User: My target is a GNAT family acetyltransferase from Rhodobacterales, and my starting design is a 63-residue minibinder.

Target: MDGIVIAPVGTADIPLLDAALRQLATDLNDRYTADQATLAAAVCGPGADCLALLATRNGSPMGAVLAAPVFSTMRGGAGLYVSDLWVTESVRGKGLARRLLASALQHGTQRNAGHFLKLTVYRDNPGARAAYDRLGFTGQPDETNMTLTGPALENLKERP

Starting design: MTEEQKELIQELKQLEKNYKTMMENFEINKKEGNAEWFEKIMKIVKKGHEANMAEVKEELAKA

A model of the two together, with the target as the first chain:
């Protein structure tokens, strides 16, 4: 109908996926530090464990989703953690985010990762928060994301 | 001006804004390396952008 096609990312699509994810980072005032080789290996290479879909119109990227399976004993199965969801401003509010999430869930179900969708949204992004609320996502206010990187991560590897 | 015409004009503005931002990001990334790949992708995105603009302009002319 609107000329937008959603499809899995192949090796030839990696530059377009990279472009979409960089646009998302720009929209969020975020840093983008992935290189294309690492992205390609995660999405397309042997042993790829990430799911990536692109939405395009006439070959121009209109949206993207990047997700990975996660197992949850609490939820009783594997679902998808959606690390990135981007829709270009010209088509926001027209259901493309819903279409991308639905397609990701369909592919995740085929990989036995269809029990749930999980994501993180910045506190200062009420528009995105409201959109996810309308889709039926619920917040987890008593949880805090914690990340270990750099020398501390390396120290943990050396001193088990 | 109809509501359809207003919506199509707004779409043209947003397509152009997003295209400009994307191309600026590509120029920055070319300086960081892999310039040949970014130049290839810039051509693809430019062609798609031109097609998208043309389609919306045609719709506007009919509205």
């Amino acid at each position: 109908m609107d000329g937008i096609v959603i499809a899995p990312v192949g090796t030839a699509d990696i530059p377009l996926l990279d472009a979409a994810l960089r646009q998302l980072a720009t929209d969020l005032n975020d840093r983008y530090t992935a290189d294309q080789a690492t992205l390609a290996a995660a999405v397309c290479g042997p042993g790829a464990d990430c799911l990536a879909l692109l939405a395009t119109r006439n070959g121009s990227p209109m949206g993207a989703v990047l997700a990975a399976p996660v197992f949850s004993t609490m939820r009783g199965g594997a679902g998808l953690y959606v690390s990135d969801l981007w829709v270009t401003e010209s088509v926001r509010g027209k259901g493309l985010a819903r279409r991308l999430l639905a397609s990701a869930l369909q592919h995740g179900t085929q990989r036995n990762a269809g029990h749930f969708l999980k994501l993180t949204v910045y506190r200062d992004n009420p528009g995105a928060r409201a959109a996810y609320d309308r889709l039926g996502f619920t917040g987890q206010p008593d949880e805090t994301n914690m990340t270990l990187t750099g020398p501390a991560l390396e120290n943990l590897k050396e001193r088990p | 001006m109809t509501e359809e015409q207003k919506e199509l004009i707004q779409e043209l503005k947003q397509l152009e804004k997003n295209y400009k931002t994307m191309m600026e990001n590509f120029e920055i990334n070319k300086k960081e390396g892999n310039a040949e790949w970014f130049e290839k992708i810039m051509k693809i995105v430019k062609k798609g952008h031109e097609a998208n603009m043309a389609e919306v302009k045609e719709e506007l002319a009919k509205a």

How does the binder sit?

Reply: All structures and outcomes here are computed, with binding judged from predicted interface quality and never measured. Two binder helices lie against the target. On the first, Glu11 forms a salt bridge with target Arg57, Gln14 and Leu15 meet the target loop around Ser90, Met22 touches target Pro61, and Phe26 rests on target Ala19. On the second, Trp37 and Ile41 cover target Pro15, while Asn52 and Glu55 make polar contacts with target Arg57 and Asn58. Each trial is compared with the parent, the best design so far.

User: What does Q14L do?

Reply: Predicted binding is stronger, and Q14L enters the parent. Leucine lies against target Glu89 and Ser90, as glutamine does. Since the partners are unchanged, the gain may come from a nonpolar side chain better suiting the carbon portions of that loop.

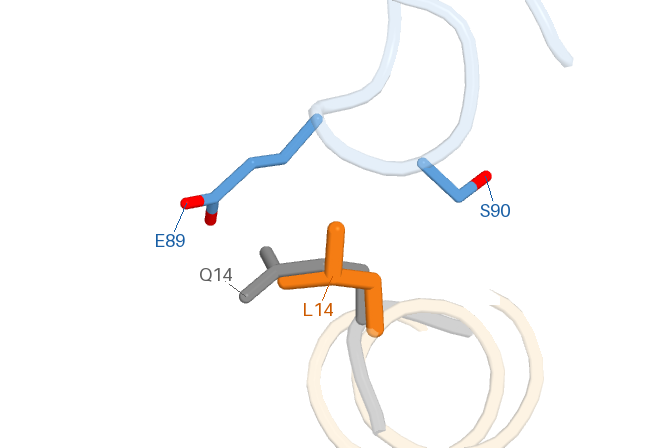
Q14L beside target Glu89 and Ser90, with the old side chain gray, the new one orange and target residues blue. Here and below, any dashes link polar atoms that lie close in one sampled model; the text goes by what most predictions agree on, which may be fewer bonds.

User: And G48S, in the second helix?

Reply: It brings a large predicted loss and is dropped. Binder Gly48 only grazes target Arg57, Asn58 and Ser60, and with serine the binder has no reliable placement. The helix probably passes too close to the target here to admit a side chain.

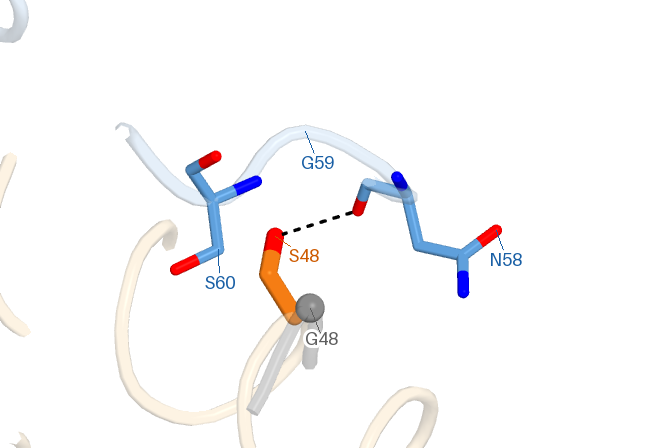
G48S with target Asn58, Gly59 and Ser60.

User: How does N52D fare?

Reply: It is far inferior by the score, so Asn52 stays. This asparagine lies against target Arg57 and hydrogen-bonds to it, to its backbone and to target Asn58. Aspartate yields no trustworthy complex. A negative charge might seem suited to arginine, but aspartate lacks the amide's hydrogen-bond donor, which this site likely needs.

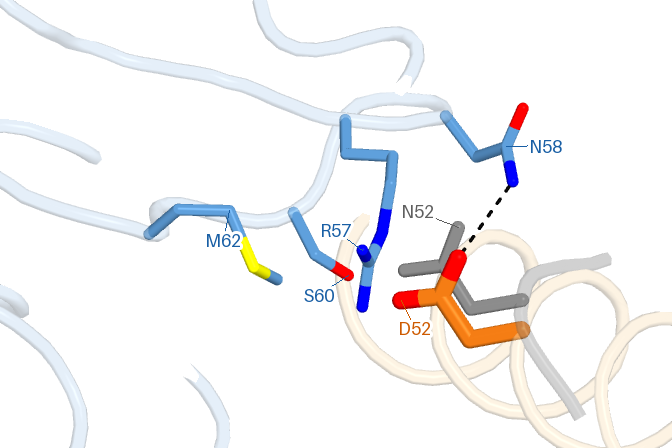
N52D with target Arg57, Asn58, Ser60 and Met62.

User: What about G48A?

Reply: Predicted binding is much weaker, and the parent keeps glycine. Its light contact with target Arg57, Asn58 and Ser60 gives way to an uncertain binding arrangement. Alanine has no hydroxyl, which suggests that serine's problem is also size.

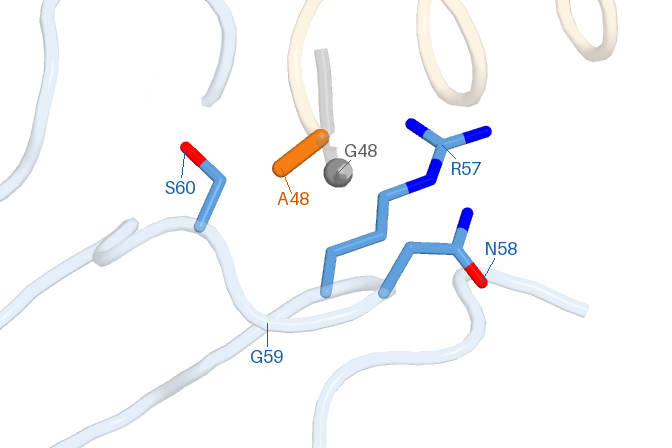
G48A with target Arg57, Asn58, Gly59 and Ser60.

User: What happens with W37L?

Reply: The modelled interface improves, and the substitution is carried forward. In the parent, Trp37 touches target Pro15 and Gln36, whereas leucine keeps only Pro15. Elsewhere, binder Met22 reaches target Trp86 and the backbones of binder Val45 and His49 hydrogen-bond to target Ser60, though binder Asn29 loses its packing against target Arg22. Removing the bulky ring may let the helices settle more favorably.

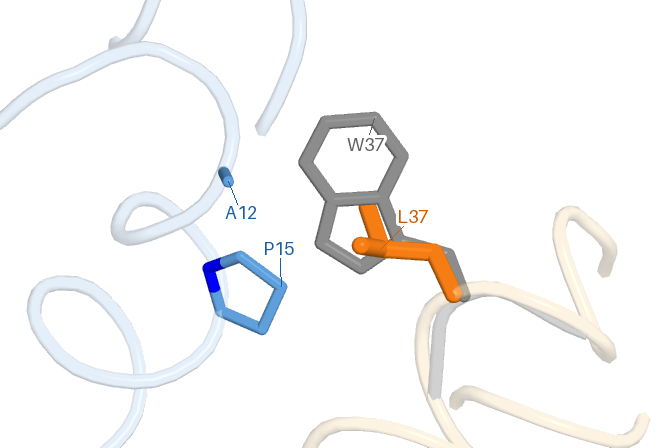
W37L near target Ala12 and Pro15, with the old binder laid onto the new pose.

User: And I41A, one turn along?

Reply: This is a predicted gain, and Ala41 joins the parent. Both side chains touch target Pro15, but now binder Asn25 also meets target Arg22, and binder Ile44 meets target Gly59. A smaller residue plausibly lets other parts of the binder approach.

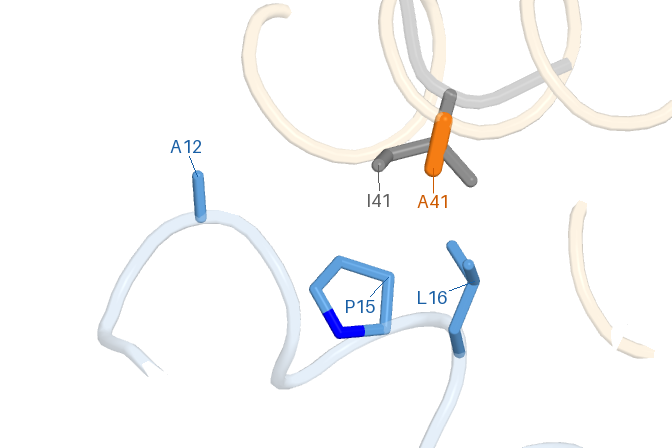
I41A with target Ala12, Pro15 and Leu16.

User: What does F26S do in the first helix?

Reply: The modelled interface deteriorates, so Phe26 remains. Its ring covers target Pro15 and Ala19, while serine makes no lasting contact. Other contacts shift both ways: binder Asn18 gains a hydrogen bond to target Thr88, for example, and binder Asn25 leaves target Arg22. Uncovering the nonpolar face of the target helix is the likely cost.

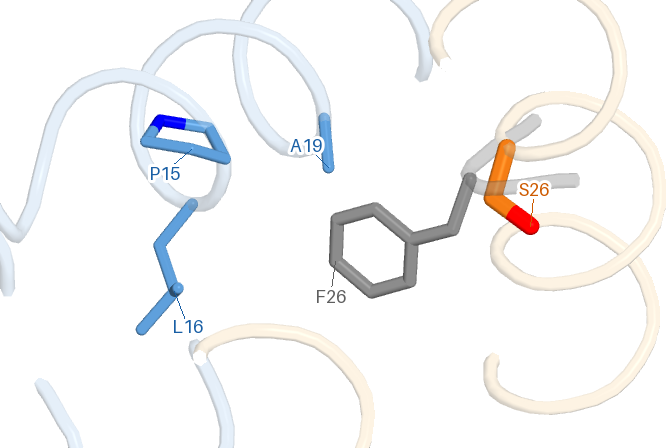
F26S with target Pro15, Leu16 and Ala19.

User: How about F38T?

Reply: Predicted binding is about the same, and the parent is unchanged. Phe38, on the binder's second helix, rests against target Pro15 and Gln36, which threonine only brushes. Binder Ala41 picks up target Leu16, so either that compensates or the ring contributes little.

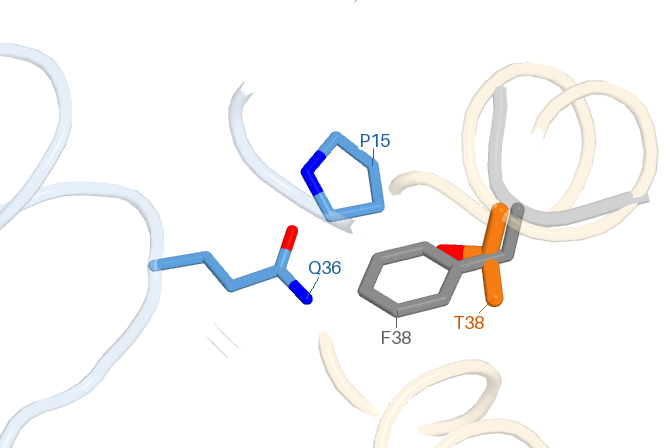
F38T with target Pro15 and Gln36.

User: And A41F?

Reply: The predicted loss is large, and alanine stays. Phenylalanine reaches target Leu16 as well as Pro15, but binder Phe26 and Phe38 both lose Pro15, and binder Ile44 loses target Gly59. New contacts with target Thr88 and Gln23 do not make up for it. The ring seems to crowd out its neighbors, consistent with alanine also outranking isoleucine.

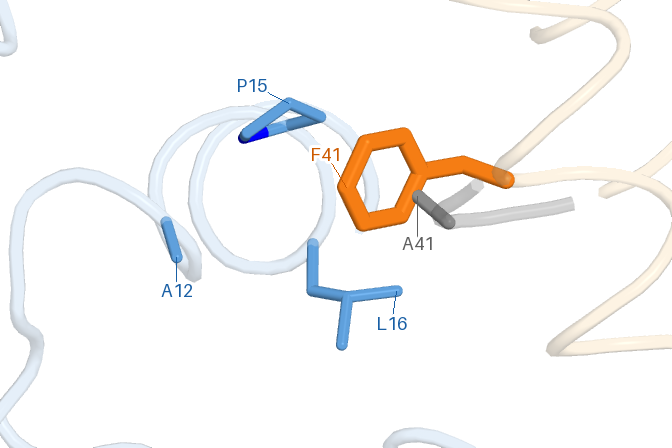
A41F with target Ala12, Pro15 and Leu16.

User: What comes of N18G/T21G/F38T together?

Reply: The combination is superior by the score and becomes the parent. Binder Asn18 skims target Gln23, Pro61, Trp86 and Thr88, while Gly18 skims only Thr88. Position 21 stays marginal at target Gln23, and Thr38 loosens the contact with target Pro15 and Gln36. Binder Met22 loses Pro61, but binder Asn25 now lies against target Ala19 and hydrogen-bonds to its backbone and to Gln23. Trimming the first helix may make room for this. F38T alone is neutral in the preceding parent, but no single substitution can be credited.

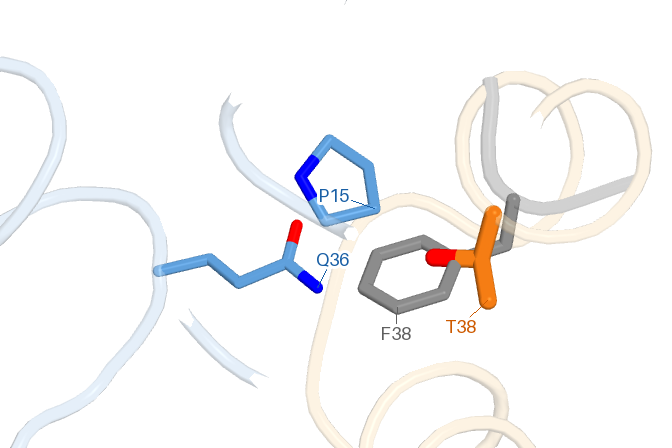
F38T, from the combined trial, with target Pro15 and Gln36.

User: What does G21Y do?

Reply: It is level by the score, so Gly21 stays. Tyrosine makes fuller contact with target Gln23 than glycine does, and binder Met22 regains target Pro61. This position evidently has room for a ring, but extra contact need not bring a predicted gain.

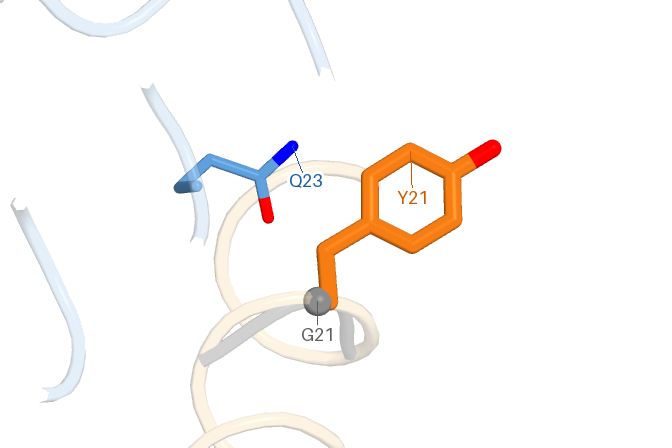
G21Y with target Gln23.

User: And G48M?

Reply: The modelled interface deteriorates sharply, and the substitution is dropped. Where glycine grazes target Asn58 and Ser60, methionine presses on Asn58 and Gly59. The backbone hydrogen bonds from binder Val45 and His49 to Ser60 disappear, as does binder Ala51's contact with Asn58. The side chain probably props the helix away from the target.

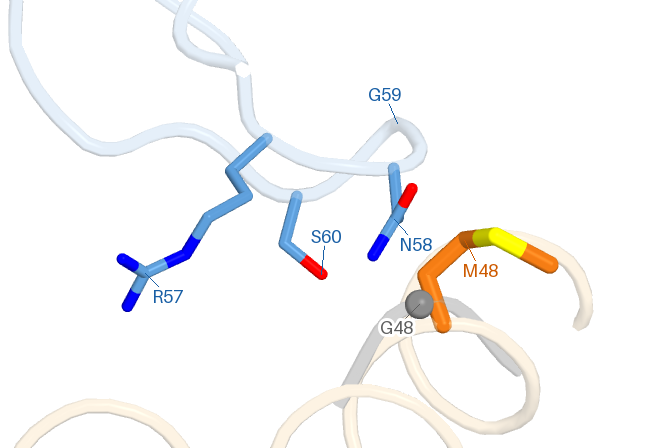
G48M with target Arg57, Asn58, Gly59 and Ser60.

User: How does F26Y compare?

Reply: Predicted binding is weaker, and the parent keeps Phe26. Both rings cover target Pro15, Leu16 and Ala19. Binder Thr38 gains a hydrogen bond to target Gln36, but binder Ile44 leaves target Gly59 and the backbone bonds to target Ser60 go. The added hydroxyl may fit poorly at this nonpolar patch and shift the binder.

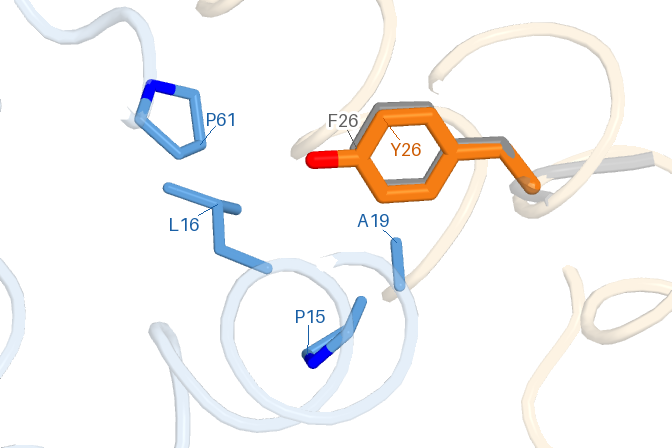
F26Y with target Pro15, Leu16, Ala19 and Pro61.

User: What about M22L?

Reply: The modelled interface holds about steady, and Met22 is retained. Methionine touches target Ala19, Ala20 and Trp86, whereas leucine touches Ala19 and Pro61, so either hydrophobic side chain seems to serve. The backbone bonds to target Ser60 vanish here too, so their loss alone probably cannot explain the G48M and F26Y outcomes.

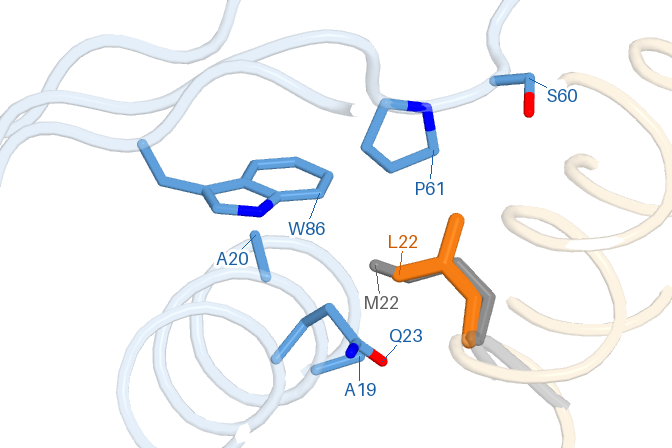
M22L with target Ala19, Ala20, Gln23, Ser60, Pro61 and Trp86.

User: What happens with G48L?

Reply: It is far inferior by the score, and glycine remains. Gly48 sits lightly by target Asn58 and Ser60, while leucine leaves the binder without a dependable position. As with serine, alanine and methionine, lack of space is the likely reason.

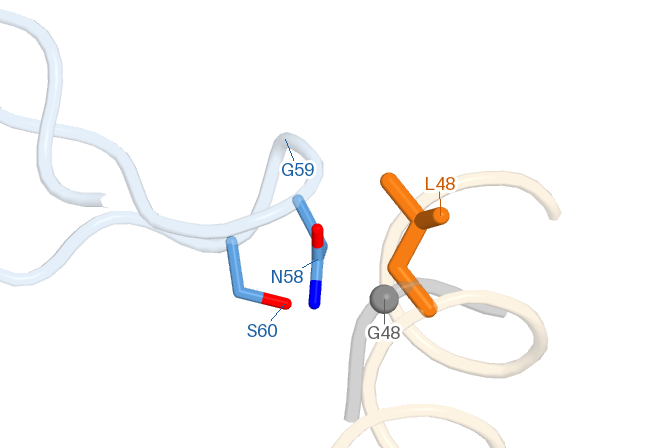
G48L with target Asn58, Gly59 and Ser60.

User: And K17L?

Reply: Predicted binding is essentially unchanged, so the parent keeps Lys17. This first-helix lysine forms a salt bridge with target Glu89, and leucine finds no consistent partner. The bridge seems to add little, as is common for charge pairs exposed to water.

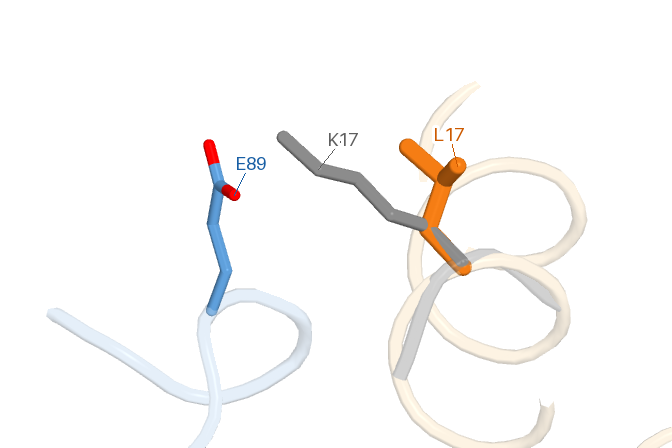
K17L with target Glu89.

User: Which design ranks highest overall?

Reply: It is the one carrying Q14L/N18G/T21G/W37L/F38T/I41A. Its interface is confidently modelled, and its predicted binding is much stronger than the starting design's.

Final design: MTEEQKELIQELKLLEKGYKGMMENFEINKKEGNAELTEKAMKIVKKGHEANMAEVKEELAKA

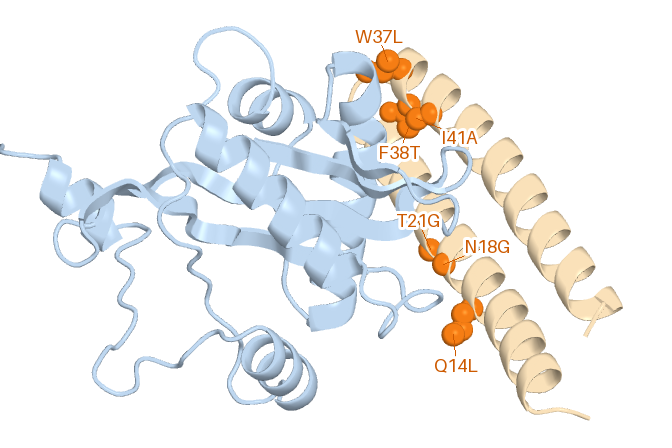
The whole final complex, with the target pale blue, the binder pale orange and the side chains that differ from the start as orange spheres.

User: What does this target want from a binder?

Reply: The predictions favor a close fit in two regions. Along target Arg57 to Ser60, they favor glycine at binder position 48 and an amide at 52, with binder Glu11 and Glu55 pairing with Arg57. Over target Pro15, Leu16 and Ala19, they favor phenylalanine at binder position 26, leucine over tryptophan at 37, and a small alanine at 41.

Around these, they favor binder Leu14 against target Glu89 and Ser90, and accept methionine or leucine at 22. Binder Asn25, Asn29 and Glu32 supply polar contacts along the target helix bearing Asp18, Arg22 and Gln23, though no trial tests them directly. Binder positions 17, 21 and 38 appear tolerant, while Gly18 is supported only in combination.

The changes to avoid in the binder, by these predictions, are a side chain at 48, aspartate at 52, bulk at 41, and serine or tyrosine at 26.